User: What surface does this antibody Fv cover on its target, a bacterial TusA family sulfurtransferase?

Target: MDVKEDHLLDARGLKCPMPSVKTALALEQLESGGIVKVIIDDPVSRNDLPQWVKGNGHHVLGIEEKDDCVEVYVKKGGG

Starting Fv: VH: EVQLLESGGDLIQPGGSLRLSCAASGVTISDYLMSWVRQAPGKGLEWVSIILRSGEAFYADSVKGRFTISRDNSKNTLYLQMHSLRAEDTAVYYCARLTLSLSMDVWGKGTTVTVSS VL: DIVMTQSPSFLSASVGDRVTITCRASQGISSDLAWYQQKPGKAPKLLIQAASTLQSGVPSRFSGSGSGTEFTLTISSLQPEDFATYYCQQHYQLPFTFGQGTKVEIK

Here is the predicted structure of the unmutated complex.
């Protein structure tokens, strides 16, 4: 991704729903349009985190597959 | 001053239902993650349920399918609806507000549920 | 589930003693550990979050340390009001789990 995050959230080792919970807390500390890069390795969270993001009025800008994890770029919605 | 006050605890027979309430003052509970924690007589603390700001809820395996956490934002009140109560559900039930680090910084006084034949 | 094991389960100490309570997690939990104090008939009170962050209004004789799997709560000089049961809690992952508690009795 050519997107630069405002905050990095390393959620490796965490299982659903903790990546979503931690993402929510990180987004609360950003202005609208702020970007969090979330790193996850839980197979369930690979599907659940993007769905949570969209369901809560935020945007998934991209998902990068890595060898051991997935990097999800989340943009805070306007509200 | 933030205060949480539980109510609705009672003596009830196995298989019965109760709804616990947690009235909040000095805080808007929809701004926070909220949780129920219980403590059986003479025992330690057991996490029961959490509700996210989105309204999404999660439960301990011991209560899943029987208990429902919810809130009414217009009344600033958290609820725990309990069905199919068992003797092992006997406890003092606390509501608690979570910090950003997910610890519990404000607790209510507790309400006692006794499930007895 | 992450199992939290406290040691000791009971201790008896004199006013002024340094008291140390240990909490061990069954897997790494980073620094996501809280300590609570509970007096008989009362709700738990948060003392420390994030392993070492002292809550506002908690006396400075309380401190916490540790990361990963092993954590300690220290009371540098035990006071009569510190008679209580102490619980650790991991806030790393659901379900949140508590240690079995450590009851501190004042001689």
């Amino acid at each position: 991704m050519d997107v630069k995050e405002d905050h990095l959230l390393d959620a490796r080792g965490l299982k659903c729903p903790m990546p979503s919970v931690k993402t929510a807390l990180a987004l609360e500390q950003l202005e609208s349009g702020g970007i969090v890069k979330v790193i996850i390795d839980d197979p369930v969270s690979r599907n659940d985190l993007p769905q949570w993001v969209k369901g809560n009025g935020h945007h998934v800008l991209g998902i990068e597959e890595k060898d051991d994890c997935v990097e999800v770029y989340v943009k805070k919605g306007g509200g | 001053e933030v205060q949480l006050l539980e109510s609705g605890g009672d003596l009830i027979q196995p298989g019965g239902s109760l709804r616990l309430s947690c009235a909040a003052s000095g805080v808007t509970i929809s701004d926070y993650l909220m949780s129920w924690v219980r403590q059986a007589p003479g025992k330690g603390l057991e996490w029961v349920s959490i509700i996210l700001r989105s309204g999404e809820a999660f439960y301990a395996d011991s209560v899943k399918g029987r208990f429902t956490i919810s809130r009414d934002n217009s009344k600033n009140t958290l609820y725990l609806q309990m069905h199919s109560l068992r003797a092992e559900d006997t406890a003092v039930y606390y509501c608690a507000r979570l910090t950003l680090s997910l610890s519990m910084d404000v607790w209510g006084k507790g309400t006692t549920v006794t499930v007895s034949s | 589930d992450i199992v939290m094991t406290q040691s000791p389960s009971f201790l008896s100490a004199s006013v002024g003693d340094r008291v140390t309570i240990t909490c061990r997690a069954s897997q790494g939990i980073s620094s996501d550990l809280a300590w609570y104090q509970q007096k008989p008939g009362k709700a738990p009170k948060l003392l420390i979050q994030a392993a070492s962050t002292l809550q506002s209004g908690v006396p400075s004789r309380f401190s916490g340390s540790g990361s990963g799997t092993e954590f300690t709560l220290t009371i540098s000089s035990l006071q009569p009001e510190d008679f209580a049961t102490y619980y650790c809690q991991q806030h790393y992952q659901l379900p949140f789990t508590f240690g079995q508690g450590t009851k501190v009795e004042i001689k």

Expert: It covers a helical face bearing the target's Met18, Val21, Lys22, Leu25 and Glu28, and a neighboring loop with Leu14, Lys15 and Pro17. Numbering is sequential along each chain. All structures and binding effects here are computed, reflecting how a model judges the interface rather than any measurement. Each design is compared with the template, the best so far.

User: What does phenylalanine do in place of light Leu94, which rests on target Pro17 and Met18?

Expert: The prediction is essentially unchanged. The ring keeps those contacts and reaches target Val21, so the site seems to accept extra bulk without rewarding it.

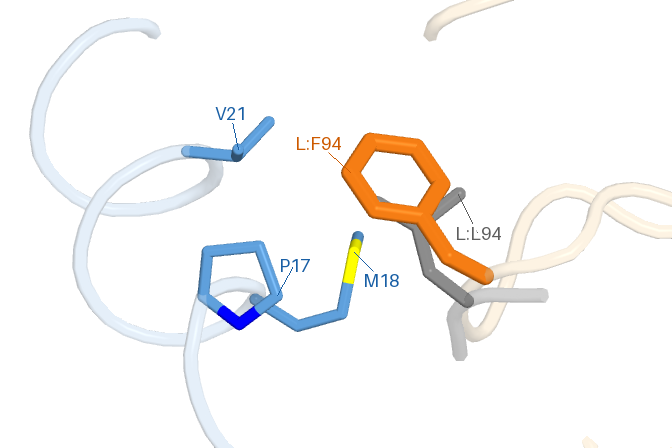
Phenylalanine in place of light Leu94 near target Pro17, Met18 and Val21, with the old side chain gray, the new orange and target residues blue. Throughout, dashed lines are the polar contacts of just the one model drawn; the text follows the consensus of the predictions, so the two can differ.

User: Heavy Arg53 forms a salt bridge with target Glu28, and heavy Glu56 grazes target Trp52. What about glycine in place of Arg53 and aspartate in place of Glu56?

Expert: This design underperforms in silico and has no reliable pose. Losing the charge pair, loosening the loop with glycine or shortening the acid could each contribute.

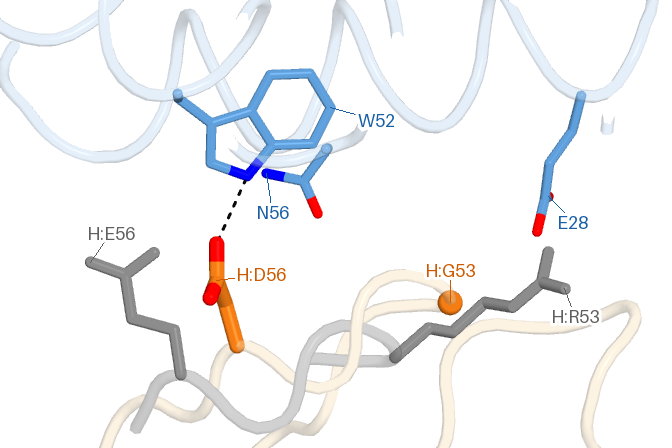
Glycine in place of heavy Arg53 and aspartate in place of heavy Glu56, with target Glu28, Trp52 and Asn56.

User: And tyrosine in place of heavy Leu33, which only brushes target Val21?

Expert: It comes out level. Tyrosine lies against target Leu25, but that apparently adds little, and the template stays.

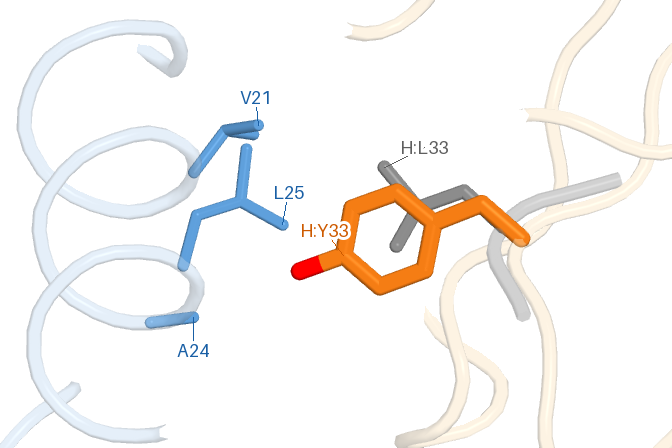
Tyrosine in place of heavy Leu33, with target Val21, Ala24 and Leu25.

User: Light Tyr92 leans on target Leu14, while light Gln93 touches target Lys15 and Met18 and hydrogen-bonds to the Lys15 backbone. Suppose arginine goes in place of Tyr92 and glutamate in place of Gln93?

Expert: The modelled interaction holds steady. Arginine keeps Leu14 and bonds to the target's Arg12 backbone, while glutamate hardly reaches its neighbors. Heavy Leu100, heavy Leu102 and light Phe96 pick up contacts, so gains and losses may cancel.

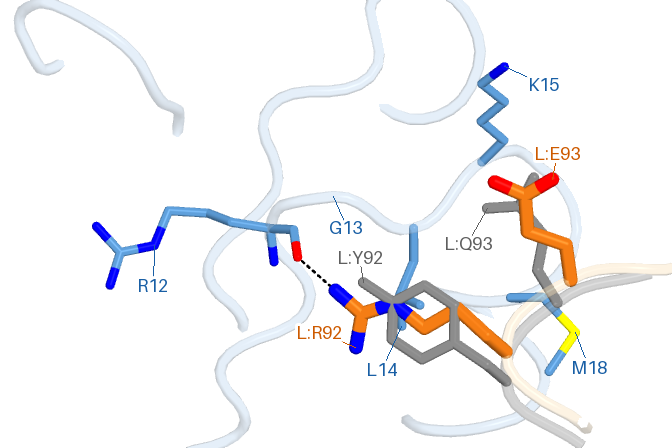
Arginine in place of light Tyr92 and glutamate in place of light Gln93, with target Arg12 through Lys15 and Met18.

User: How about tyrosine in place of light Leu94, over target Pro17 and Met18?

Expert: It comes out behind in the prediction, with no dependable placement. Since phenylalanine is tolerated, the added hydroxyl probably suits this nonpolar patch poorly.

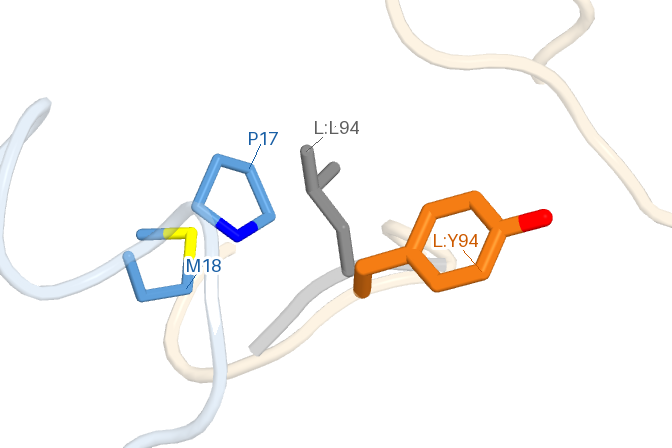
Tyrosine in place of light Leu94, with target Pro17 and Met18.

User: What happens with valine in place of light Tyr92, the residue against target Leu14?

Expert: The modelled interaction gets weaker, and the pose is uncertain. A short, branched side chain may fail to reach the target's loop.

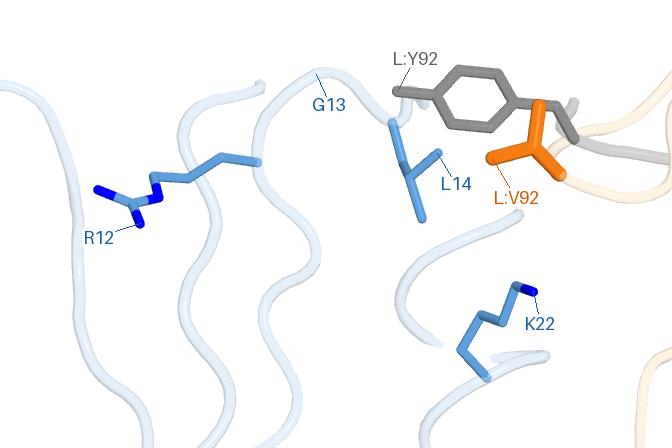
Valine in place of light Tyr92, with target Arg12, Gly13, Leu14 and Lys22.

User: Heavy Leu33 and heavy Ser54 just skim target Val21 and Asn56, respectively. What of serine in place of Leu33 with asparagine in place of Ser54?

Expert: The prediction hardly moves, so neither is kept. Serine makes no lasting contact, while the longer asparagine hydrogen-bonds to Asn56. Heavy Phe58 gains target Val21 and heavy Leu100 gains target Gln29, perhaps offsetting the loss of leucine.

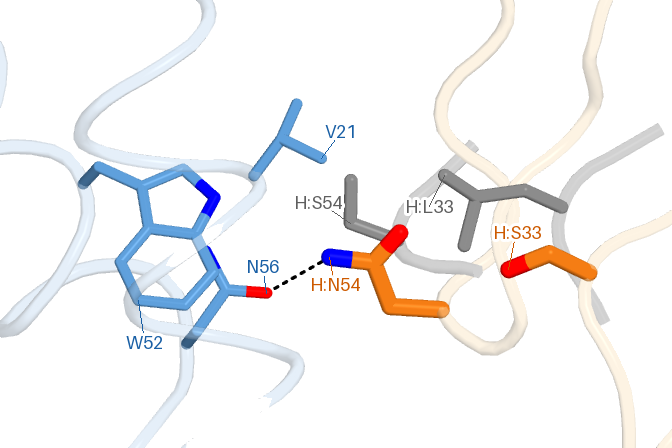
Serine in place of heavy Leu33 and asparagine in place of heavy Ser54, with target Val21, Trp52 and Asn56.

User: Heavy Leu100 sits loosely by target Leu25, Glu28 and Gln29. How does arginine fare in place of it?

Expert: It outperforms the template in silico and is carried forward. Arginine settles against Gln29. Its length and charge plausibly suit this polar edge, though no salt bridge to Glu28 appears.

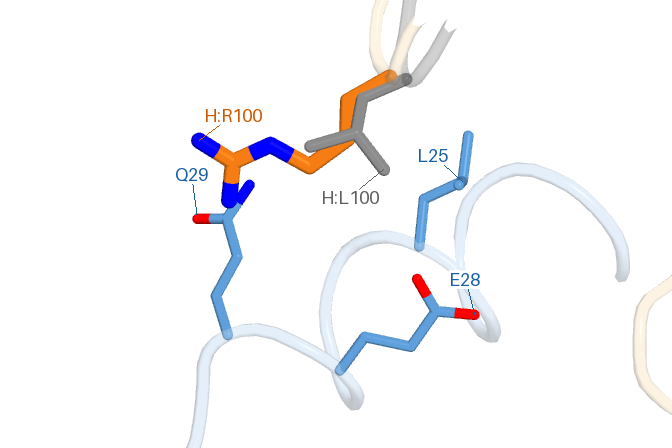
Arginine in place of heavy Leu100, with target Leu25, Glu28 and Gln29.

User: Heavy Leu52 presses on target Val21, and heavy Leu102 on Val21 and Leu25. What about methionine in place of Leu52 and lysine in place of Leu102?

Expert: The design falls far behind in the prediction, leaving no trustworthy pose. Lysine would put a charge on a hydrophobic patch near target Lys22, a likely problem, although methionine may share the blame.

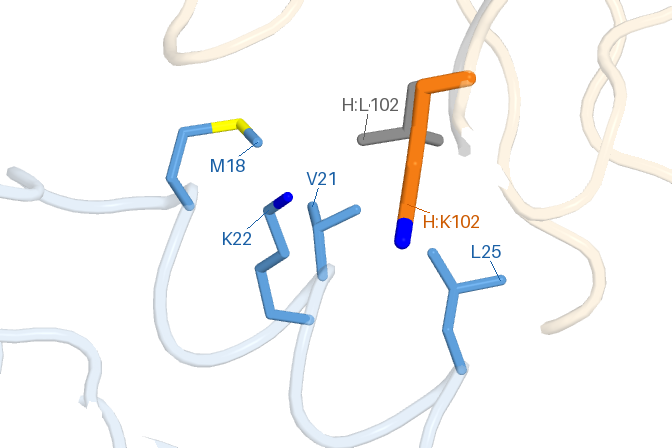
Lysine in place of heavy Leu102, laid onto the template's pose, with target Met18, Val21, Lys22 and Leu25.

User: Take glutamine in place of heavy Arg100, which meets target Gln29, and leucine in place of light Tyr92, which meets target Leu14. What follows?

Expert: The pair underperforms in silico. Leucine still touches Leu14, but glutamine only grazes the helix, and light Asp32 loses its salt bridge with target Lys22. Either replacement could be responsible.

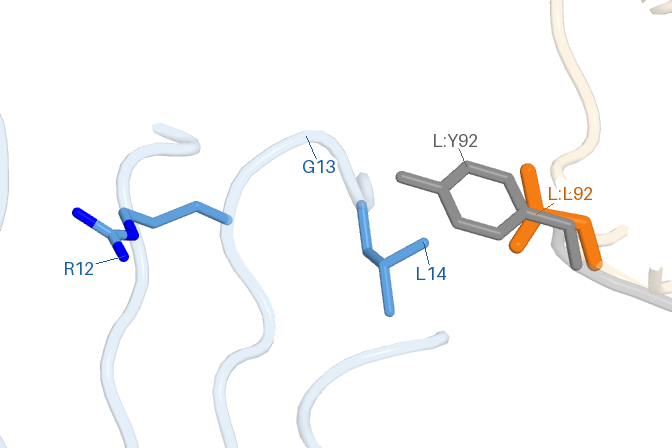
Leucine in place of light Tyr92, with target Arg12, Gly13 and Leu14.

User: And arginine alone in place of light Tyr92, beside target Leu14?

Expert: The modelled interaction gets stronger, making this the template. Arginine's stem lies on Leu14, and it hydrogen-bonds to the target's Arg12 backbone, apparently outweighing light Gln93's lost contacts with target Lys15 and Met18. The earlier tie may reflect the accompanying glutamate or the different template.

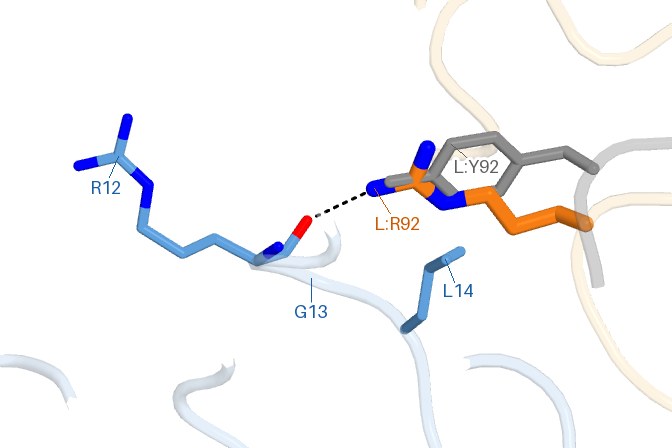
Arginine in place of light Tyr92, with target Arg12, Gly13 and Leu14.

User: Heavy Leu33 now brushes target Val21 and Leu25, and heavy Phe58 covers target Pro17. What about serine in place of Leu33 and valine in place of Phe58?

Expert: This comes out far behind in the prediction. Neither new residue holds a contact, and the pose shifts. Heavy Leu52 and Glu56 move onto Pro17, while heavy Arg53, Glu56 and Arg100 lose contacts with target Glu28, Trp52 and Gln29, respectively. Serine was tolerated in another pairing, so I suspect the missing ring, though it is not isolated.

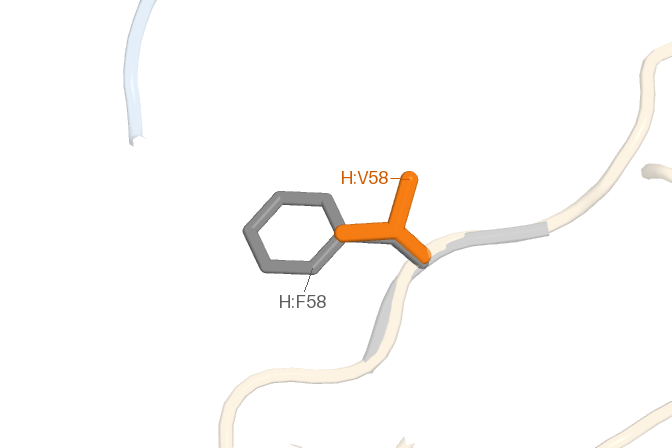
Valine in place of heavy Phe58, with the old binder laid onto the new pose and no target residue close enough to draw.

User: What does asparagine do in place of heavy Ser54, barely reaching target Asn56, alongside tyrosine in place of heavy Phe58, on target Pro17?

Expert: Together they outperform the template in silico, and both are kept. Asparagine hydrogen-bonds to Asn56 and tyrosine stays on Pro17, though light Leu94 slips off target Met18. Adding a polar bond while retaining a ring against proline may explain it, but the credit cannot be divided.

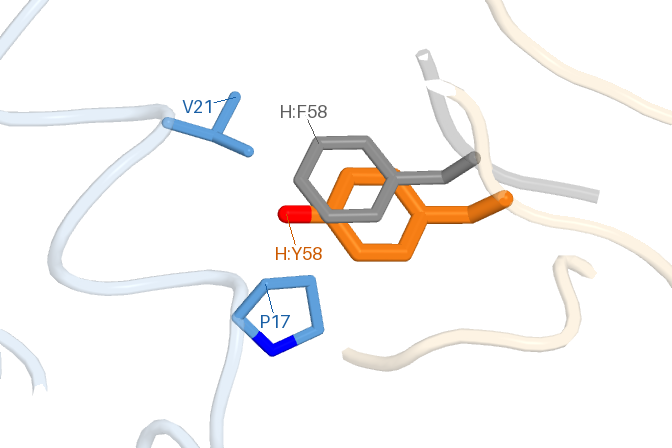
Tyrosine in place of heavy Phe58, with target Pro17 and Val21.

User: How about tyrosine in place of heavy Arg53, the salt-bridge partner of target Glu28?

Expert: It ties in the prediction, so arginine stays. The ring spreads over target Ala24, Leu25 and Glu28, and heavy Leu33 meets Leu25. Broader packing seems to compensate for the lost charge pair.

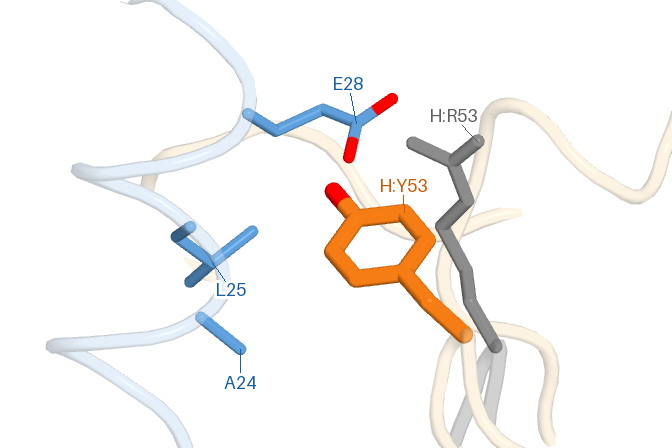
Tyrosine in place of heavy Arg53, with target Ala24, Leu25 and Glu28.

User: Light Ser31 has no stable contact, and light Leu94 now rests only on target Pro17. What about threonine in place of Ser31 and methionine in place of Leu94?

Expert: The design comes out ahead in the prediction and becomes the template. Methionine spans Pro17 and target Met18, while threonine remains out of contact. The flexible nonpolar chain is the likelier cause, but an indirect effect of threonine is possible.

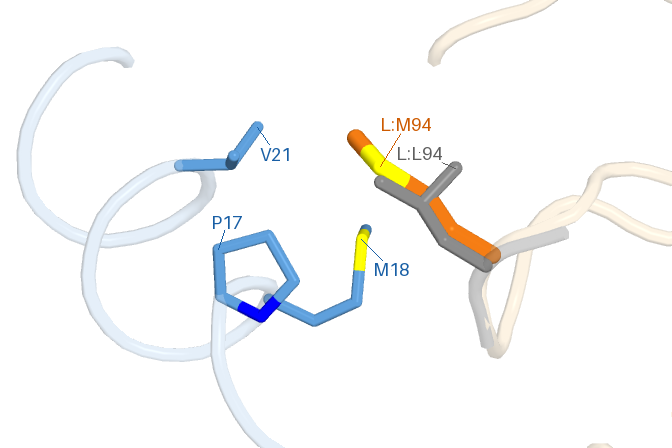
Methionine in place of light Leu94, with target Pro17, Met18 and Val21.

User: And glutamine in place of heavy Leu102, which sits on target Val21 and Leu25?

Expert: The modelled interaction gets much weaker. Glutamine keeps Leu25 but gives up Val21, and both it and the light His91 backbone hydrogen-bond to target Lys22. Those bonds seem a poor exchange for hydrophobic cover.

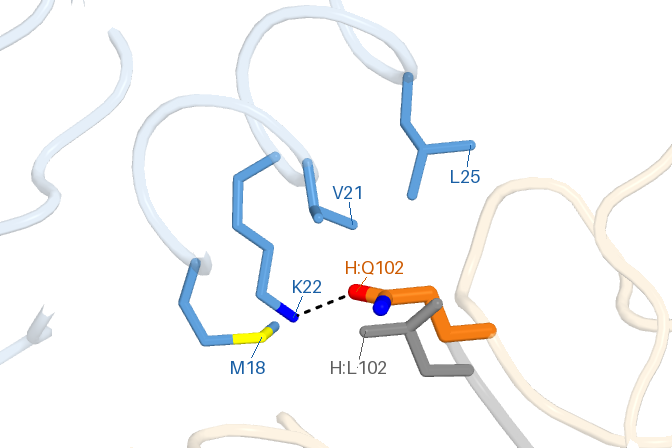
Glutamine in place of heavy Leu102, with target Met18, Val21, Lys22 and Leu25.

User: Which design is best overall?

Expert: The one combining heavy Asn54, Tyr58 and Arg100 with light Thr31, Arg92 and Met94. It far outperforms the start in silico, with a confidently predicted interface.

Final Fv: VH: EVQLLESGGDLIQPGGSLRLSCAASGVTISDYLMSWVRQAPGKGLEWVSIILRNGEAYYADSVKGRFTISRDNSKNTLYLQMHSLRAEDTAVYYCARLTRSLSMDVWGKGTTVTVSS VL: DIVMTQSPSFLSASVGDRVTITCRASQGISTDLAWYQQKPGKAPKLLIQAASTLQSGVPSRFSGSGSGTEFTLTISSLQPEDFATYYCQQHRQMPFTFGQGTKVEIK

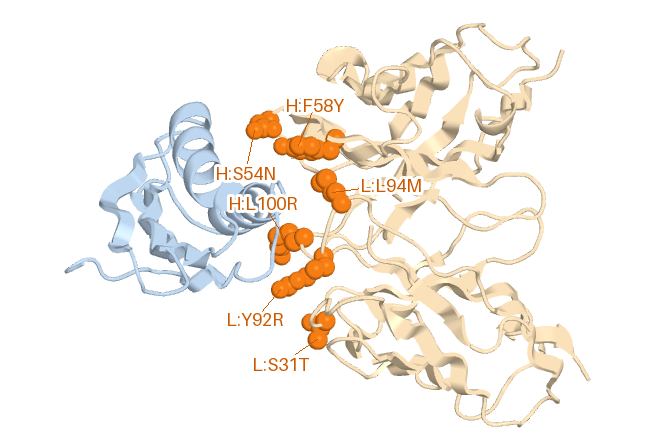
The final complex, with the target pale blue, the binder pale orange and side chains that differ from the start as orange spheres.

User: So what does this target want from a binder?

Expert: The predictions favor a hydrophobic center: heavy Leu52 on target Val21, heavy Leu102 on Val21 and Leu25, an aromatic ring at heavy 58 on target Pro17, and nonpolar light Met94 and Phe96 at target Met18.

Around it they favor polar side chains with enough reach: heavy Arg100 at target Gln29, light Arg92 at the target's Arg12 backbone and Leu14, and heavy Asn54 at target Asn56. Light Asp32 pairs with target Lys22 and heavy Glu56 with target Trp52. Arginine or tyrosine serves at heavy 53, by target Glu28.

They disfavor polar or charged residues at heavy 102, tyrosine at light 94 and valine at light 92. Shrinking heavy 53 or 58 also looks risky, although that evidence comes only from paired replacements.